Q: The target is a SnoaL-like domain-containing protein from Rhodococcus: MIGTHSITETSLGGDTERFLAFVSPEVVVEEPEFLSYGGKYQGFAGFQELFATLASKFDLAGMTVDRLVVDGDYVCAFGRVPILGGDDLVSFAERSIFENGKVTNFRVYLYDTGDLGVGRDPERLVL

The starting nanobody, numbered sequentially, is: QVQLVESGGGSAQPGGSLRLSCAVSGSIDNILAMGWFRQAPGKQRELVARIVRAGNSPNYADSVKGRFTISRDNGWNTVYLQSNSLKPEDSAVYYCNVVEVVLSIFILEDYWGQGTQVTVSS

Modelled complex:
């Protein structure tokens, strides 16, 4: 299952068993605070909310994972995803922490933001 | 092209053992987990054992705990199922499974073998 499927469709339709196999119901998903949708998302409901937002901003079918690095309980996926409505690719890293074979903590890091818009406080990014 | 090549199936008597092997042919660079499923006639395919690369964490169906052991080589190119103390209820087609991270840890792809028959006489 890849691409444009919503988490609701994935969780309830074809991929519920697989999703539950690898994701803790207590999962915390973190997006960079400087994004308009940044912050923490708790559990399956939080993840569902986040995924709907991501699908509205990114061409998820065009996402690729370039490299997966595993060290102990840490899994880092490095990839790129196109922004909807433009030419920009966003480079990202996703760091997952596993406990007993399931992701409990997931954090996104961005190398560049393209036109994602820095939503909360742009002055905090003054370098 | 990716292929999963299973071996080691066959017939056994109750109490016997079989060792299943599954070799990954081709390139799967972002493996998250390897495992074994089985399907008996008239039943749904069910997980038998899975080992997750993160933490090297095995997980087993309750019906096989203590009797079956999943393992893999250091390179994650081959997954094994040591199936001991076999019972007639273990008779099924066994499928090798590899899970790849495609777009994120939450967007995964399954690869499946063709299946190998395990038959335990009653």
């Amino acid at each position: 299952m890849i691409g444009t499927h919503s988490i609701t469709e994935t969780s309830l339709g074809g991929d519920t068993e697989r999703f539950l196999a690898f994701v803790s119901p207590e999962v915390v998903v973190e997006e960079p605070e400087f994004l308009s949708y940044g912050g923490k998302y708790q559990g399956f409901a939080g993840f569902q909310e986040l995924f709907a937002t991501l699908a509205s901003k990114f061409d998820l079918a065009g996402m690729t994972v370039d490299r997966l690095v595993v060290d102990g309980d840490y899994v880092c996926a490095f990839g790129r995803v196109p922004i909807l409505g433009g030419d920009d690719l966003v480079s990202f890293a996703e760091r997952s922490i596993f406990e007993n074979g399931k992701v409990t903590n997931f954090r996104v890091y961005l190398y560049d933001t393209g036109d994602l818009g820095v939503g909360r406080d742009p002055e905090r990014l003054v370098l | 092209q990716v292929q999963l090549v299973e071996s080691g199936g066959g017939s056994a008597q109750p109490g016997g053992s079989l060792r299943l092997s599954c070799a990954v042919s081709g390139s799967i660079d972002n493996i998250l987990a390897m495992g074994w499923f089985r399907q008996a006639p008239g039943k749904q395919r069910e997980l038998v054992a899975r080992i997750v690369r993160a933490g090297n964490s095995p997980n087993y169906a309750d019906s096989v705990k203590g009797r079956f052991t999943i393992s893999r080589d250091n390179g994650w190119n081959t997954v094994y199922l040591q199936s001991n103390s076999l019972k007639p209820e273990d008779s099924a087609v066994y499928y090798c499974n590899v899970v790849e991270v495609v777009l994120s840890i939450f967007i995964l792809e399954d690869y499946w073998g063709q299946g190998t028959q395990v038959t335990v006489s009653s």

A: All structures and binding effects here are computed predictions, not measurements.

Q: The first step is I105→E + D110→G. In the binder's CDR3, I105 touches target F98, V103 and F106, while D110 forms a salt bridge with target R18. What happens?

A: Predicted binding is sharply reduced, and no reliable pose emerges. Putting charge among hydrophobic residues and deleting a salt bridge could both hurt. The starting design remains the current lead.

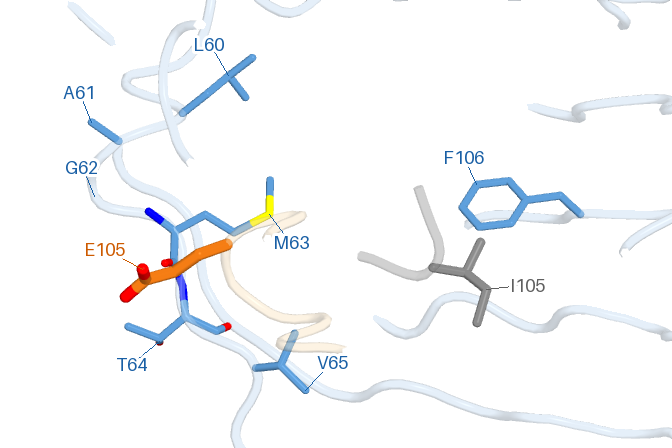
I105→E overlaid on the earlier pose near target M63, V65 and F106, with the old side chain gray, the new orange and target residues blue. These views use one predicted model apiece and draw its polar contacts as dashes; only those that persist from model to model count as bonds in the text.

Q: What about S57→V + I105→L? S57, in CDR2, only grazes target N100 and G101.

A: The pair is predicted to strengthen binding and becomes the current lead. The pose shifts: V57 rests against N100 and G101, while L105 reaches target F47, L50 and F106, its backbone hydrogen-bonding to E94. Leucine's shape may suit this hydrophobic pocket, though valine could also contribute.

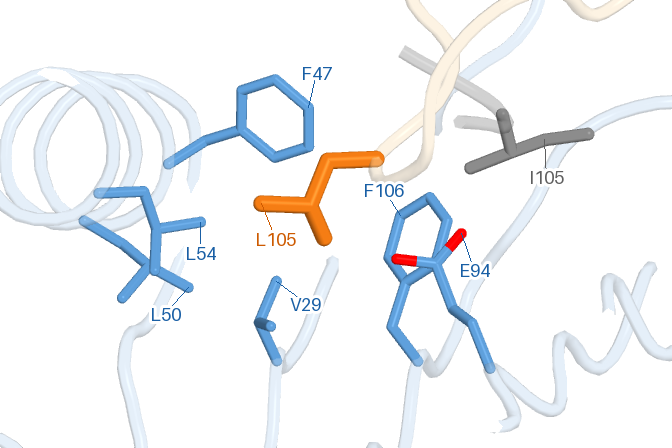
I105→L near target F47, L50, E94 and F106, with the old binder overlaid on the new pose.

Q: Next is G55→L + D110→Y. G55, in CDR2, makes a backbone hydrogen bond with target G72, and D110 still pairs with R18.

A: This brings a large predicted loss, without a dependable pose. Leucine may crowd the close backbone approach, and tyrosine cannot supply the negative charge.

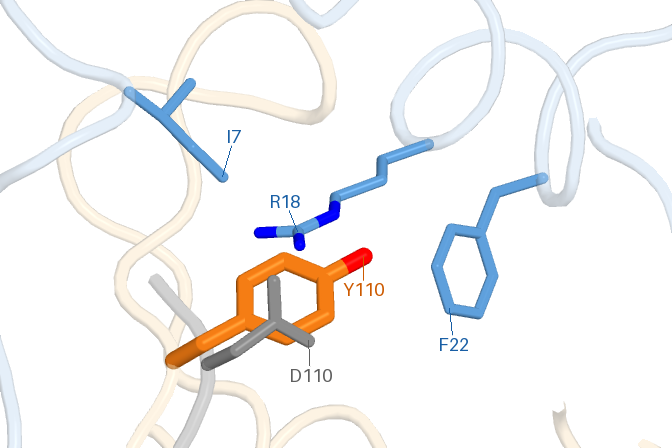
D110→Y near target I7, R18 and F22.

Q: How does G55→N + F106→Q fare? Binder F106, in CDR3, lies against target F98, V103 and F106.

A: It scores below the current lead. N55 keeps the G72 bond and adds one to target D73. Q106 moves to target F47 and hydrogen-bonds with L12 and E94. These polar contacts may not repay leaving the hydrophobic patch.

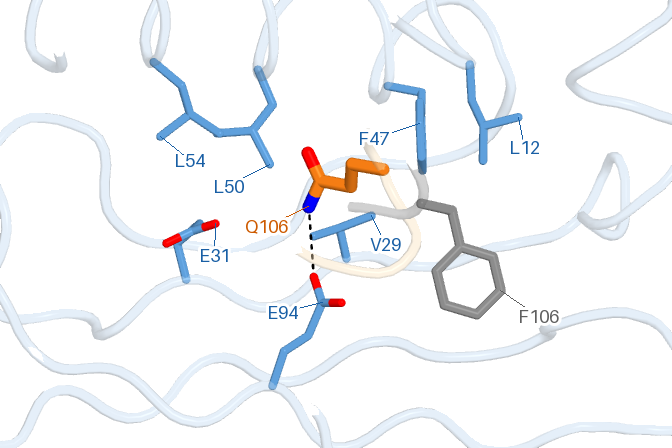
F106→Q near target L12, F47 and E94.

Q: And L105→I + F106→L, changing the residue in the F47 and L50 pocket along with its neighbor on the F98 and V103 patch?

A: This variant is predicted to bind more weakly. I105 returns to the patch, losing the E94 bond, and L106 touches target F47 instead. Restoring isoleucine appears to undo the loop's newer arrangement.

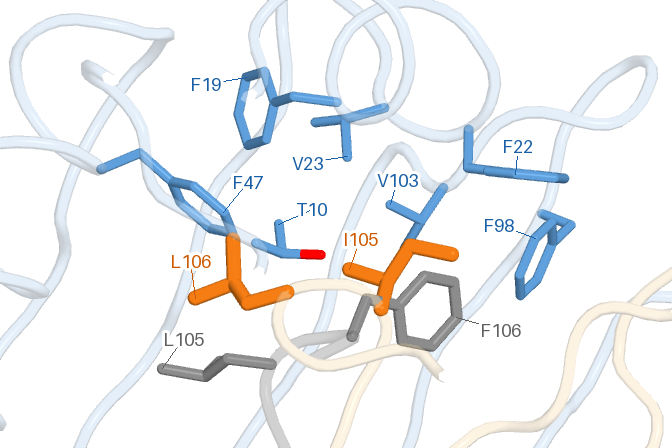
L105→I + F106→L near target F47, F98 and V103, with the old binder overlaid on the new pose.

Q: Take A33→K + Y111→S. A33, in CDR1, touches target F22, and Y111, in CDR3, brushes target S6.

A: It scores far below the current lead, with no trustworthy pose. A long, charged lysine probably fits poorly against F22, although losing the tyrosine may also matter.

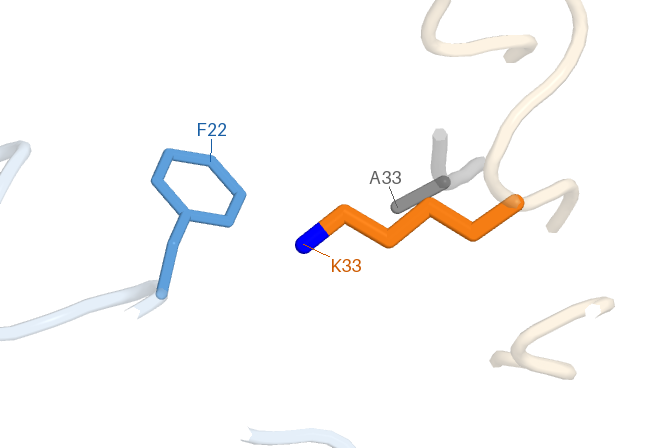
A33→K beside target F22.

Q: What follows from V99→I + L103→G, both in CDR3? V99 contacts target F22, and L103 contacts target M63.

A: Predicted binding is improved, making this the current lead. I99 stays on F22, G103 scarcely reaches M63, and in a shifted pose L105 gains target F51. Isoleucine may cover F22 better, or glycine's flexibility may let the loop settle.

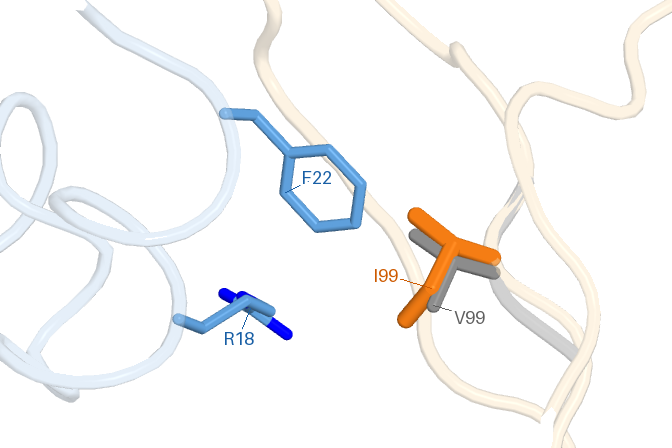
V99→I near target R18 and F22.

Q: Then comes R50→L + L108→Q. R50, in CDR2, touches target F22, while L108, in CDR3, touches both R18 and F22.

A: The edits are predicted to weaken binding. L50 keeps the F22 contact, but Q108 only skims its former partners, and binder L105 loses target V29 as the pose shifts. Less hydrophobic cover over F22 is a plausible cause.

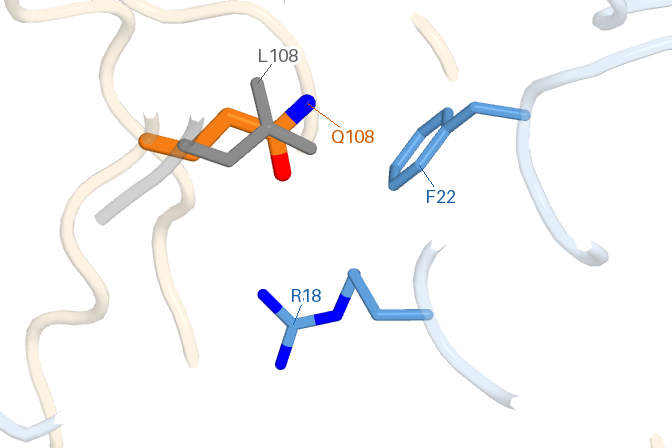
L108→Q near target R18 and F22.

Q: How about A54→Y + V101→R? A54, in CDR2, sits against target F98, and V101, in CDR3, against target L68.

A: Predicted binding is greatly reduced, and the pose becomes uncertain. Both edits put large side chains at small hydrophobic contacts, so crowding is a likely explanation.

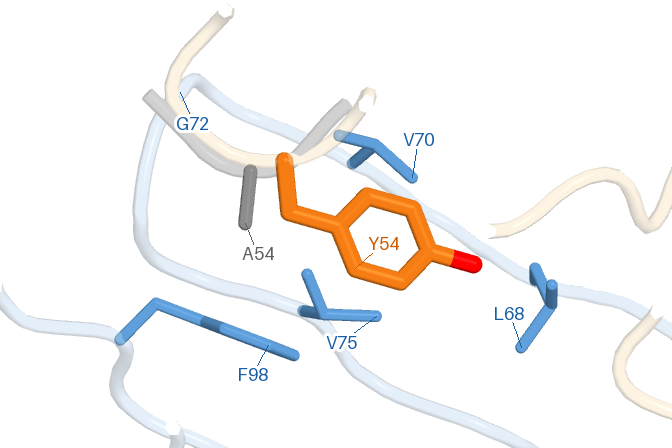
A54→Y near target L68, V70 and F98.

Q: Consider L105→Y + D110→W. L105 now touches target V29, F47, L50, F51, L54 and F106, and D110 retains its salt bridge.

A: The predicted loss is large. Y105 hydrogen-bonds to target E31 but gives up F47, F106 and the E94 bond. W110 lies against R18 without pairing with its charge. Extra aromatic bulk seems a poor substitute for those interactions.

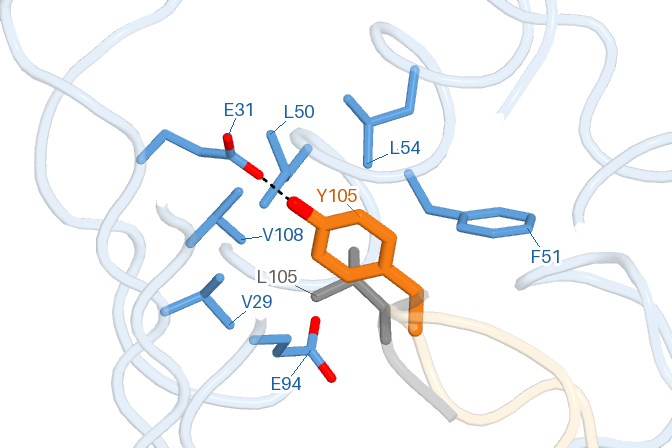
L105→Y near target V29, E31, L50 and F51.

Q: What does R53→K + G55→T do? R53, in CDR2, leans on target V70, near the bond between G55 and target G72.

A: It is predicted to bind far more weakly. K53 finds no stable partner, T55 trades the G72 bond for contact with F98, and binder V57 leaves N100 and G101. Branched threonine may dislodge CDR2.

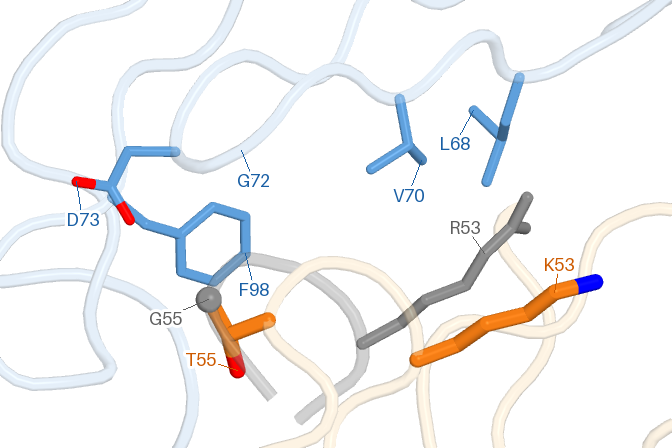
R53→K + G55→T near target V70, G72 and F98.

Q: Suppose the V70 and R18 contacts are edited together, with R53→K + D110→N?

A: That scores below the current lead. K53 holds on to V70 this time, while N110 touches R18 without a salt bridge. Since asparagine is close to aspartate in size, the missing charge is the likelier cause.

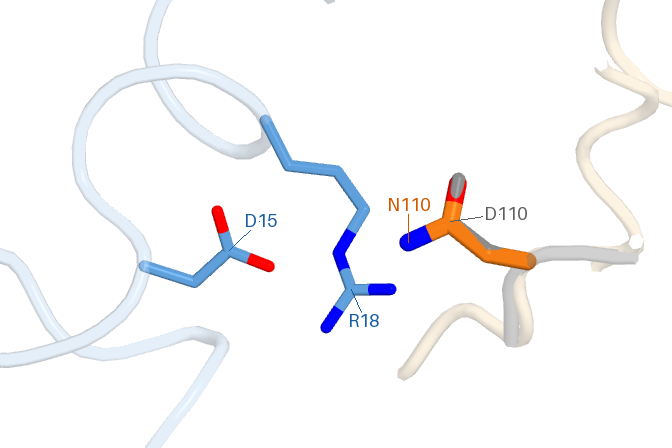
D110→N near target D15 and R18.

Q: Now L32→F + F106→L. L32, in CDR1, touches target F22 and F98, while binder F106 touches target S96, F98, V103 and F106.

A: There is a predicted gain, and this becomes the current lead. F32 keeps both aromatic partners, perhaps filling the space better. L106 stays on target V103 and F106, unlike when it accompanied I105, so its effect may depend on its neighbor. Neither edit can be credited alone.

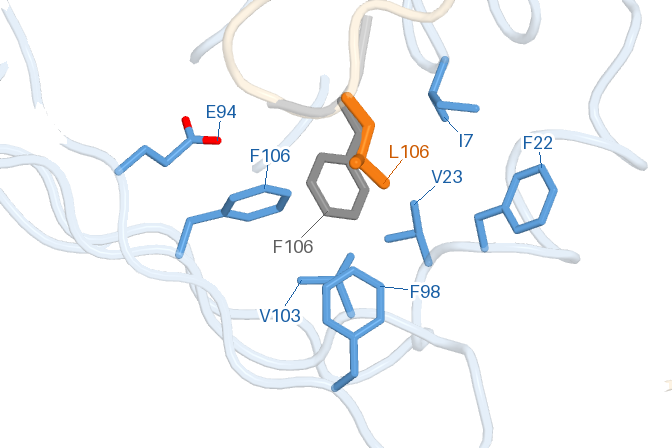
F106→L near target F98, V103 and F106.

Q: What of R53→Y + L106→V, altering the contact with target V70 and the one with target V103 and F106?

A: They are predicted to weaken binding considerably. Y53 still meets V70, but V106 moves to target L12 and F47, and binder N30 loses its hydrogen bond to target V65. Valine may be too short or too branched for leucine's place.

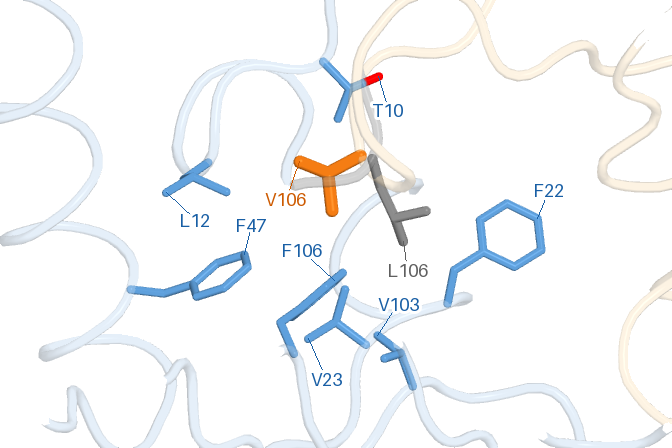
L106→V near target L12, F47, V103 and F106.

Q: And E109→Y + Y111→T, in CDR3? E109 lies loosely by target G3 and T4, and Y111 rests on target M1.

A: Predicted binding is reduced. Y109 meets target I7 and E9, T111 makes little contact, and the pose shifts, separating binder N30 from target V65, R67 and L68. That separation may outweigh the new contacts.

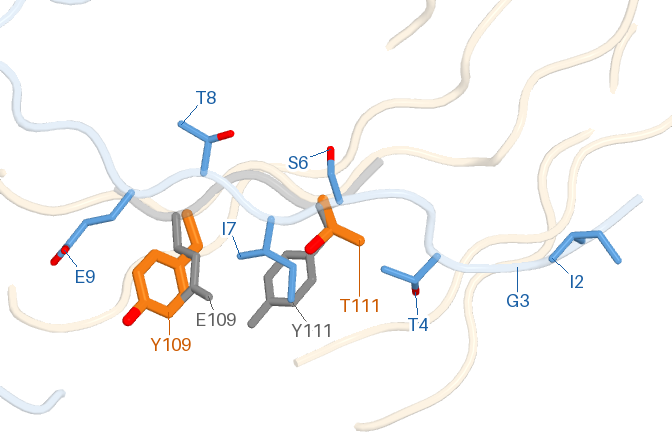
E109→Y + Y111→T near target G3, T4, I7 and E9.

Q: Which design comes out best?

A: The one carrying L32→F + S57→V + V99→I + L103→G + I105→L + F106→L, which scores far above the start and has a confidently predicted interface: QVQLVESGGGSAQPGGSLRLSCAVSGSIDNIFAMGWFRQAPGKQRELVARIVRAGNVPNYADSVKGRFTISRDNGWNTVYLQSNSLKPEDSAVYYCNVIEVVGSLLILEDYWGQGTQVTVSS

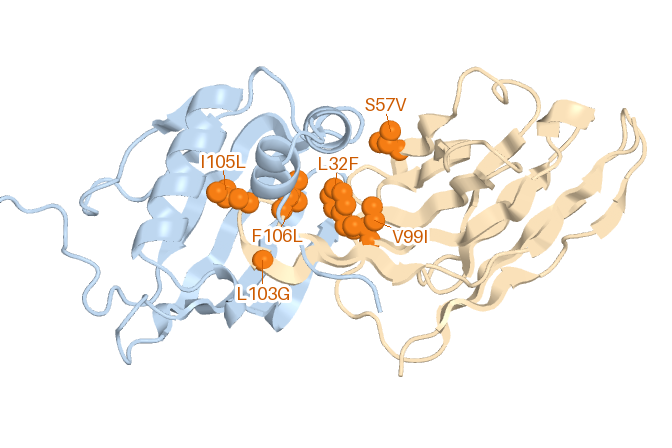
The final complex, with the target pale blue, the binder pale orange and side chains that differ from the start as orange spheres.

Q: What does this target want from a binder?

A: The predictions favor hydrophobic side chains of well-matched shape. Binder L105 fills the pocket around target F47, L50 and F51, with L106 beside it on target V103 and F106 and flexible G103 nearby. Binder F32, I99 and L108 cover target F22, and V57 rests on N100 and G101.

Around this core, they favor aspartate at binder 110 for target R18, glycine at 55 for the backbone bond to G72, and N30 bonding to the backbone of V65 and L68.

They disfavor charge or bulk at binder 33, 54 and 101, polar replacements at 105, 106 and 108, and losing the charge at 110. Because every step pairs two edits, these preferences for individual positions remain inferences.